# Editing a nanobody against acyl carrier protein phosphodiesterase

The nanobody covered a mostly helical surface of acyl carrier protein phosphodiesterase, where a helix near the C terminus and two earlier stretches of the chain presented nonpolar side chains among polar and charged ones. All structures and effects on binding described here were computed predictions, not measurements.

Target sequence: MNFLAHLHIAHHCQSSLLGNLLGDFVKGDPTEQYPQSLVQGIRLHRWVDAYTDSHPVMKAAKSLFPSQQQRFAPIALDLFWDHCLVNTWSNWHAEPLGQFLTHAQQGIAEESTSALPERFVRVNRAMWQGEWLASYAELANIRYALSKMAQRSPRMQPLAYSAQGLEDNYTELQALFAVLYPDVLEKAKRRSL

Starting nanobody: QVQLVETGGGLVQPGGSLRLSCAASGFTSRIILMGWARQVPGKGLEWVSYIFESGKILYQDSVKGRFTISRDNAKSTVYLQMNSLKPEDTAVYYCATLERDPSGNPQKLSWGQGTQVTVSS

In silico complex, binder last:
């Protein structure tokens, strides 16, 4: 899952929005390093990613890609799920996306009272100032984001081929999101009870 | 409201066959996905097979080669032919459909009430 999905799942579970964004930026055990609310948010983020990565629908989605593209398909799919979430937002949340994002940004700023990883502070600022999450409504912006990732790391160069797999299987992958996401929401909620 | 009616479940011996049917009605636009999931005792809900509007078909690895999904567009019906049934195939089988709204966006899944399949000697 990517940033928008993690924010939405965090809200659905009444979990820390900041903690759920920190999940990709904090290594190891967060206990004793952060307030309990952030620790629980980091743990929910990690659980969501682990649950999603092992999900049978994720395996099905990867199988739609040619074998040469499958290694980096999960990275492309994580961005693609945010694209699907933006474009079907009213199916999952009553508050309009723009209002949700405004409230989320304010809530994260209010939670940000402890020392946070420098890389998180930089990415978080760029994400909100650049309106990345709303921009994912357009598939072209997903392709652009993937191309930038592929250019910045030699290891990530094959990611450009996985971007083509999104386009070639767009309607199937869009349908698979509608299968995947309600299960992730339900299981995440049951986990936090 | 889409209504889904599953039929064809029952008790069968290992190695036997069953054919599940699911008739869809009450849809207002194109159905872009039809398929089957199952609730296995002691486990969560798992997908079995989907057929997409494009004609692409997906199977779970454990059923590939034994199960065949098909649809009859004239009847708005999806079928699951289940051959070489094993005790681990015992589950409640649910039909699922995904409809596209008039703006072209996928809606939430619609589910049937389920049909029991029991494989036991």
């Amino acid at each position: 899952m990517n940033f928008l999905a993690h924010l939405h799942i965090a809200h659905h579970c009444q979990s820390s929005l900041l903690g759920n964004l920190l999940g990709d930026f904090v290594k190891g055990d967060p206990t004793e390093q952060y307030p309990q609310s952030l620790v629980q948010g980091i743990r929910l983020h990690r659980w969501v990613d682990a649950y999603t990565d092992s999900h049978p629908v994720m395996k099905a989605a990867k199988s739609l890609f040619p074998s040469q593209q499958q290694r980096f398909a999960p990275i492309a799919l994580d961005l693609f799920w945010d694209h699907c979430l933006v474009n079907t937002w009213s199916n999952w949340h009553a508050e309009p996306l723009g209002q949700f994002l405004t409230h989320a940004q304010q809530g994260i700023a209010e939670e940000s009272t402890s020392a946070l990883p420098e890389r998180f502070v930089r990415v978080n600022r760029a994400m909100w100032q650049g309106e990345w999450l709303a921009s994912y409504a357009e598939l072209a912006n997903i392709r652009y984001a993937l191309s930038k990732m592929a250019q910045r790391s030699p290891r990530m160069q094959p990611l450009a081929y996985s971007a083509q797999g999104l386009e070639d299987n767009y309607t199937e992958l869009q349908a698979l999101f509608a299968v995947l996401y309600p299960d992730v929401l339900e299981k995440a909620k049951r986990r936090s009870l | 409201q889409v209504q889904l009616v599953e039929t064809g479940g029952g008790l069968v011996q290992p190695g036997g066959s069953l054919r599940l049917s699911c008739a869809a009605s009450g849809f207002t636009s194109r159905i872009i996905l039809m398929g089957w999931a199952r609730q296995v005792p002691g486990k969560g809900l798992e997908w079995v097979s989907y057929i997409f509007e494009s004609g692409k078909i997906l199977y779970q690895d454990s059923v590939k080669g034994r199960f065949t999904i098909s649809r009859d567009n004239a009847k708005s019906t999806v079928y699951l032919q289940m051959n070489s049934l094993k005790p681990e195939d015992t589950a409640v089988y649910y039909c699922a459909t995904l409809e596209r709204d008039p703006s072209g966006n996928p809606q939430k899944l619609s589910w049937g009430q389920g049909t029991q399949v029991t494989v036991s000697s």

Residues are numbered sequentially along each chain, without an antibody numbering scheme. Each design was made from the running best, initially the starting nanobody, and compared with it.

## Lys56Ala

Lys56Ala, in CDR2, was expected to reduce affinity sharply. The lysine had formed a salt bridge with target Glu172 and a hydrogen bond to target Asn169, whereas alanine only grazed Glu172, and the nanobody shifted. Alanine was probably too short to replace those contacts with any of its own.

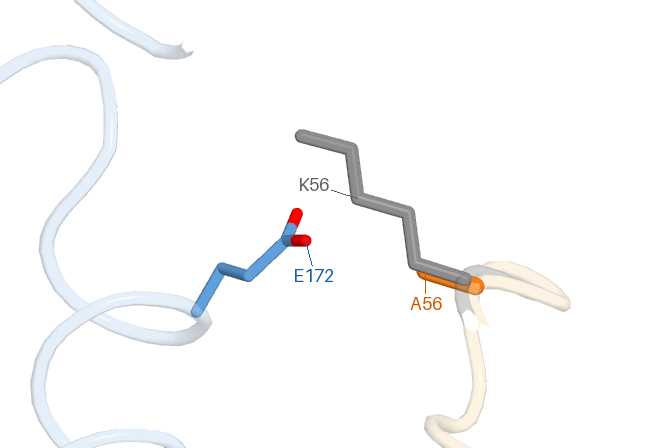
Lys56Ala beside target Glu172, with the old binder laid onto the new pose, the old side chain gray, the new one orange and the target blue. These views use one predicted model apiece and draw its polar contacts as dashes; the discussion ignores those that don't recur across predictions.

## Asn105Gly

In CDR3, Asn105Gly was predicted to reduce affinity. Asparagine had hydrogen-bonded to the backbone of target Asn87, but glycine made no lasting contact. Neighboring binder Pro106 also lost its backbone hydrogen bond to target Asn91 and its contact with target Gln174, suggesting that the asparagine helped position the loop.

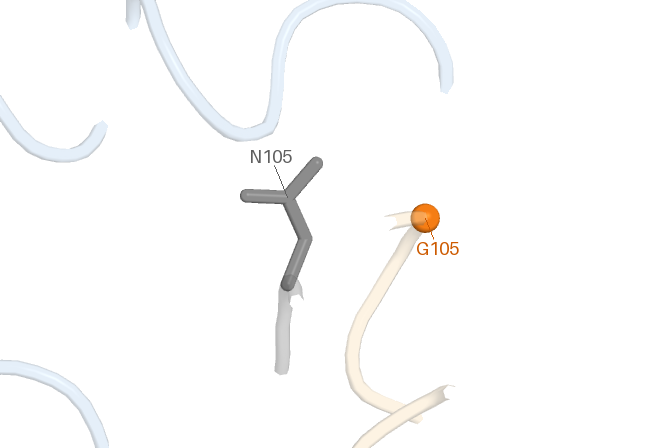
Asn105Gly, with the old binder laid onto the new pose and no target residue near enough to draw.

## Leu98Arg/Asn105Ile

The CDR3 pair Leu98Arg/Asn105Ile was expected to reduce affinity greatly. The complex could no longer be placed reliably. One edit put a charge where leucine had met target Ala175 and Ala178, and the other removed the amide that bonded to target Asn87. Either could have been responsible.

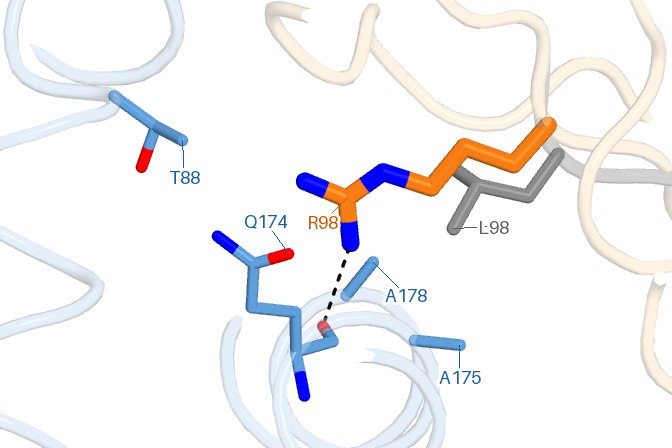
Leu98Arg with target Thr88, Gln174, Ala175 and Ala178.

## Lys56Glu

Reversing a CDR2 charge with Lys56Glu brought a large drop in predicted affinity. No dependable binding mode emerged, but a carboxylate would plausibly be repelled by target Glu172, the lysine's former partner.

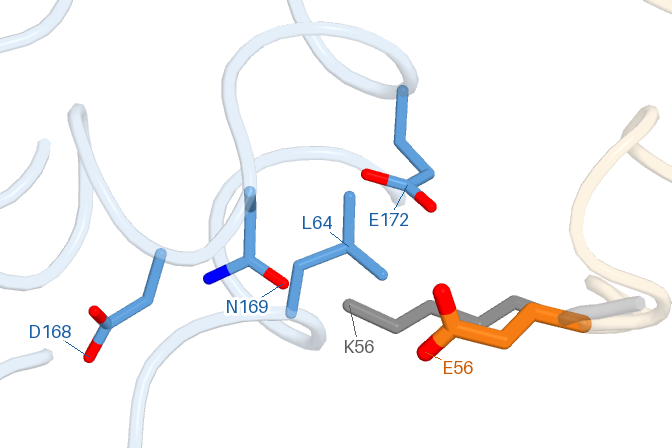
Lys56Glu laid onto the earlier pose, near target Leu64, Asp168, Asn169 and Glu172.

## Lys56Arg/Lys108Phe

Lys56Arg/Lys108Phe was expected to reduce affinity. Arginine still bonded to target Asn169 and lay against target Glu172, but lacked the salt bridge. In CDR3, Lys108 had bonded to the backbone of target Asn91 and rested on that residue and Trp92, while phenylalanine found no stable partner. The two losses could not be weighed separately.

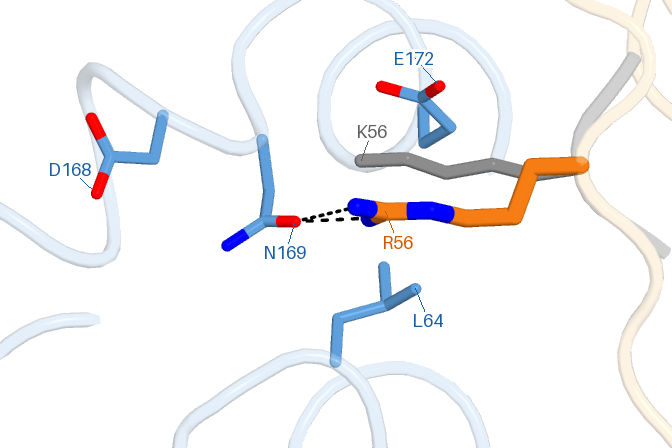
Lys56Arg with target Leu64, Asp168, Asn169 and Glu172.

## Leu33Phe/Leu58Val

Predicted affinity fell with Leu33Phe/Leu58Val. The CDR1 phenylalanine kept target Ala175 and added Val179, and the CDR2 valine retained target Ala60 and Leu64. The cost may have arisen elsewhere, since salt bridges disappeared between binder Lys56 and target Glu172, and between binder Asp61 and target Lys59.

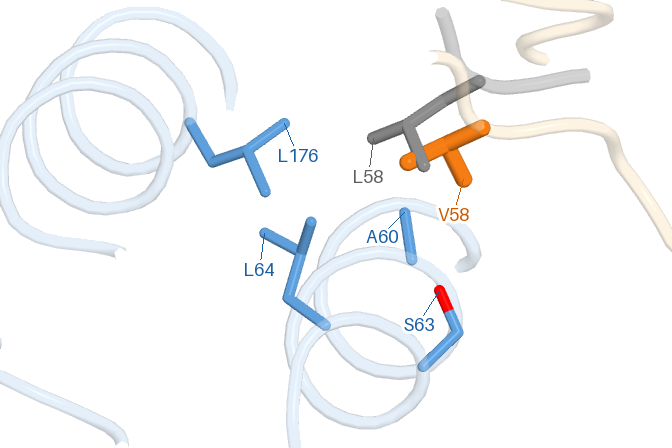
Leu58Val with target Ala60, Ser63, Leu64 and Leu176.

## Pro106Val/Leu109Arg

Together, the CDR3 edits Pro106Val/Leu109Arg were expected to reduce affinity. Valine gave up proline's hold on target Asn91 and Gln174, merely brushing the former. Arginine lay against target Pro182 instead of Val179, the leucine's nonpolar partner. Neither edit could be singled out.

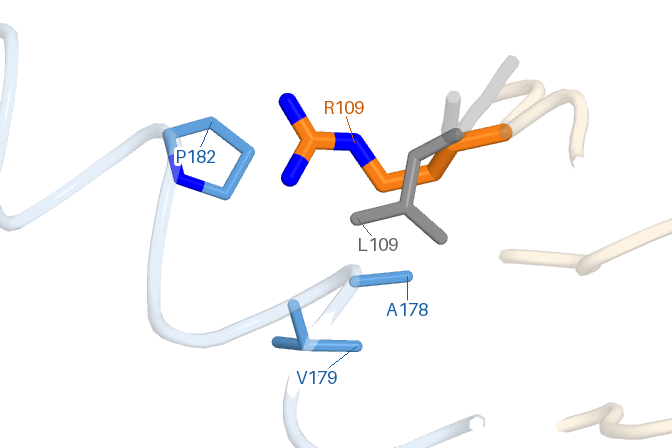
Leu109Arg with target Ala178, Val179 and Pro182.

## Phe52Asn

Phe52Asn, in CDR2, was predicted to reduce affinity severely. The ring had covered target Glu172, Ala175 and Leu176, and without it the nanobody's placement became uncertain. A small polar amide presumably could not stand in for that broad nonpolar face.

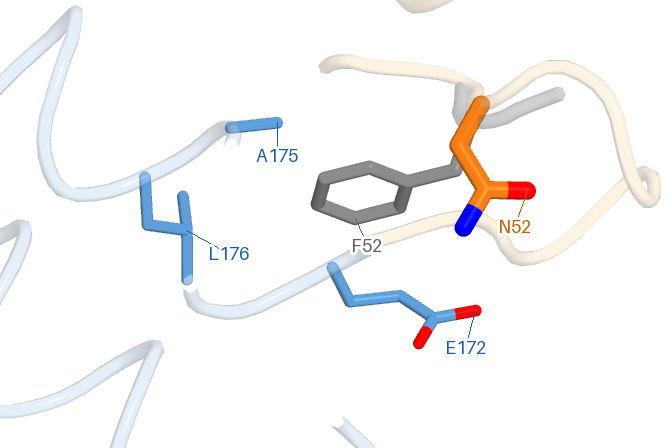
Phe52Asn laid onto the earlier pose, with target Glu172, Ala175 and Leu176.

## Gln107Gly/Lys108Arg

Gln107Gly/Lys108Arg, in CDR3, left expected affinity about unchanged. Glycine, like glutamine, only skimmed target Asn91 and Ala178. Arginine lost target Trp92 but preserved the hydrogen bond to the Asn91 backbone, consistent with a conservative exchange. The starting nanobody remained the running best.

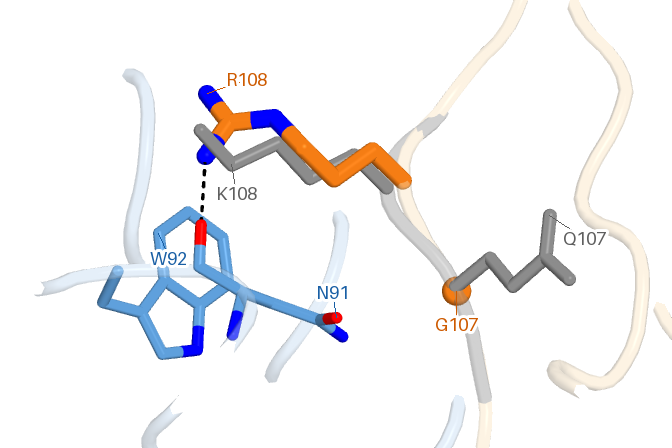
Gln107Gly/Lys108Arg with target Asn91 and Trp92.

## Lys56Leu/Arg100Gln

Lys56Leu/Arg100Gln was expected to enhance affinity, and this design became the running best. Leucine traded the lysine's polar contacts for packing against target Ala60. In CDR3, glutamine hydrogen-bonded to target Thr171, which arginine had scarcely reached.

The pose shifted too. Framework Trp47 gained target His55 and Asp183, while binder Asp61, Pro106 and Leu109 lost their respective links to target Lys59, Asn91 and Val179. Binder position 56 evidently could do without a positive charge here, perhaps because leucine offered packing that alanine could not, although the gain belonged to the pair.

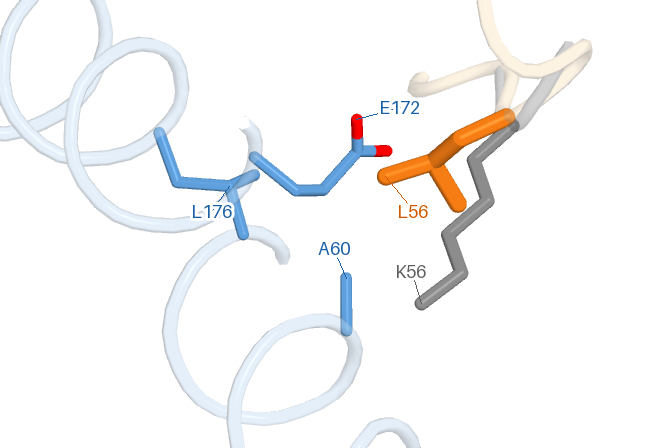
Lys56Leu with target Ala60, Glu172 and Leu176, the old binder laid onto the new pose.

## Pro106Val

On its own, Pro106Val enhanced predicted affinity and was carried forward. Both side chains rested on target Gln174, so the contacts did not explain the gain. The earlier setback with this valine might have reflected the accompanying Leu109Arg, or the earlier pose, in which proline still had a backbone hydrogen bond to lose.

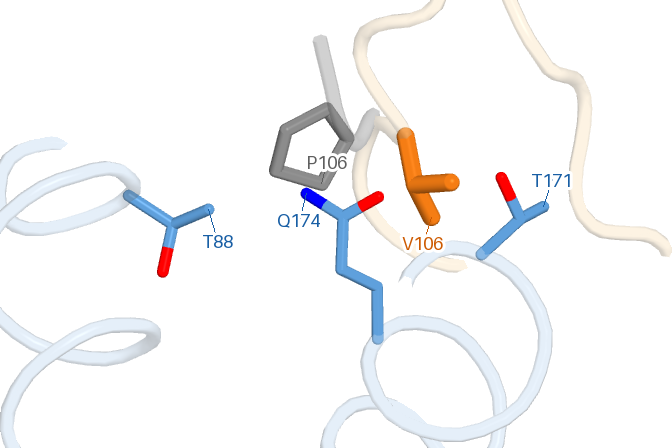
Pro106Val with target Thr88, Thr171 and Gln174.

## Tyr50Ile/Ser54Arg

A large reduction in affinity was expected from the CDR2 pair Tyr50Ile/Ser54Arg. Isoleucine kept the tyrosine's contact with target Val179, and arginine replaced serine's hydrogen bond to target Glu172 with a salt bridge. Despite some new contacts elsewhere, binder Trp47 left target His55 and Pro56, and binder Gly42 lost its backbone hydrogen bond to target Arg190. Disturbing these framework contacts may have outweighed the gains.

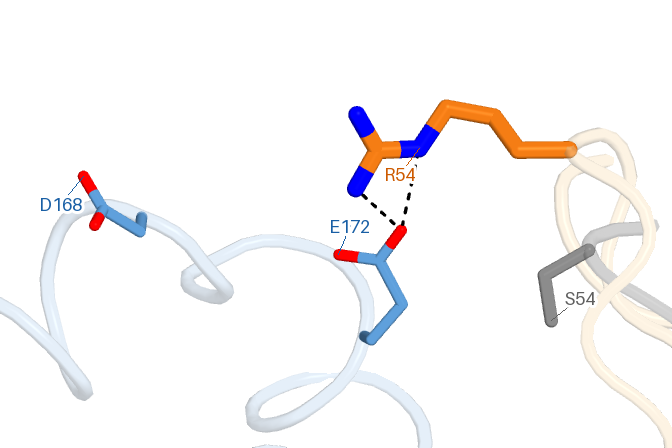
Ser54Arg with target Asp168 and Glu172.

## Leu33Ala/Lys108Ile

Leu33Ala/Lys108Ile was predicted to enhance affinity, and both edits joined the running best. Alanine lost the leucine's faint contacts with target Ala175 and Val179, while isoleucine left target Asn91 and only brushed Ala178. The benefit was therefore probably indirect. Binder Trp47 gained target Val179, and binder Phe52 and Leu56 settled against target Glu172, although other contacts went, including the hydrogen bond from binder Gln100 to target Thr171.

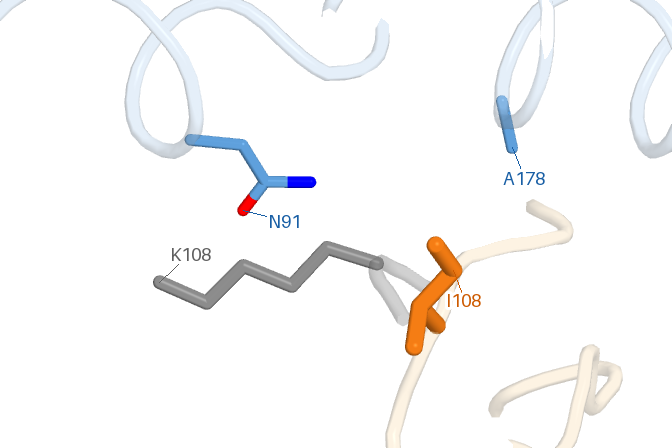
Lys108Ile with target Asn91 and Ala178.

## Ser54Arg/Val106Leu

With Ser54Arg/Val106Leu, expected affinity declined. Arginine again exchanged serine's hydrogen bond for a salt bridge to target Glu172, and leucine matched valine's contacts with target Gln174 and Ala175. However, binder Leu56 came off Glu172, and binder Gly104 and Asn105 lost their hydrogen bonds to target Gln174 and Asn87, respectively. One or both larger side chains may have displaced their neighbors.

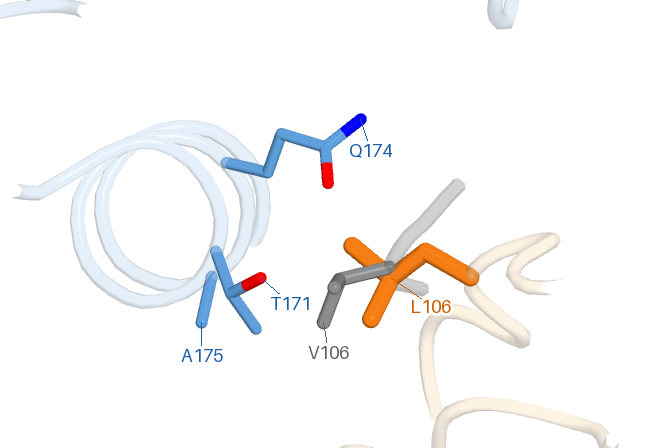
Val106Leu with target Thr171, Gln174 and Ala175.

## Leu58Tyr

Leu58Tyr, in CDR2, was expected to reduce affinity steeply. Leucine had by now been sitting against target Leu176 and Val179, but tyrosine met target Pro56 instead. Binder Phe52 lost target Glu172 and binder Leu56 lost target Ala60, suggesting that the ring fitted this nonpolar patch poorly and upset the packing around it.

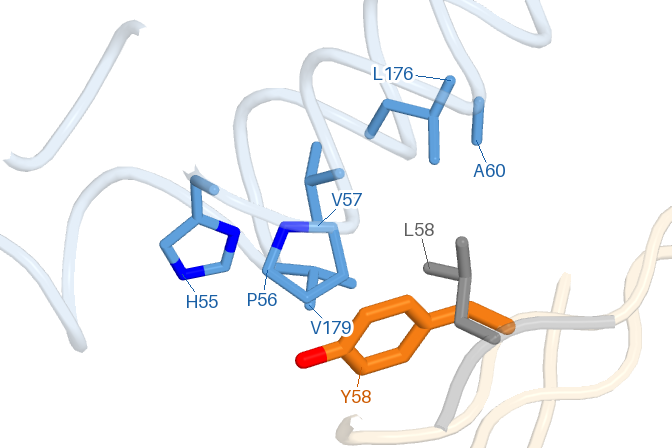
Leu58Tyr with target His55, Pro56, Val57, Ala60, Leu176 and Val179.

## Leu33Ala/Lys56Leu/Arg100Gln/Pro106Val/Lys108Ile

The best design overall carried these five edits. It was expected to enhance affinity greatly over the start, and its interface was predicted with confidence.

Final nanobody: QVQLVETGGGLVQPGGSLRLSCAASGFTSRIIAMGWARQVPGKGLEWVSYIFESGLILYQDSVKGRFTISRDNAKSTVYLQMNSLKPEDTAVYYCATLEQDPSGNVQILSWGQGTQVTVSS

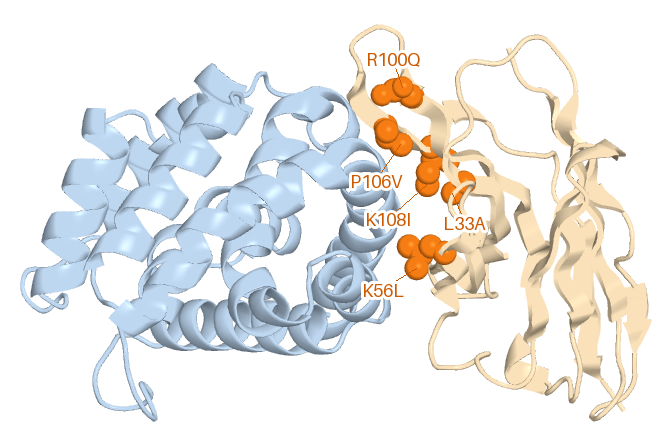
The final complex, with the target pale blue, the binder pale orange and side chains that differ from the start as orange spheres.

On this target, the predictions favored a nonpolar CDR2 face over target Ala60, Ala175, Leu176 and Val179, with an aromatic ring at binder position 52 and leucines at 56 and 58. Binder Tyr50 and framework Trp47 extended that face, though neither was tested alone. Around it they favored compact side chains: binder Ser54 bonding to target Glu172, binder Asn105 bonding to the backbone of target Asn87, and binder Val106 resting on target Gln174 and Ala175.

In the binder, they disfavored alanine or glutamate at 56, asparagine at 52, tyrosine at 58 and glycine at 105. Arginine at 54, 98 or 109 also fared poorly, though only ever alongside another edit. Overall, the predictions favored well-fitted packing edged with hydrogen bonds, and the best modelled interface had no salt bridge at all.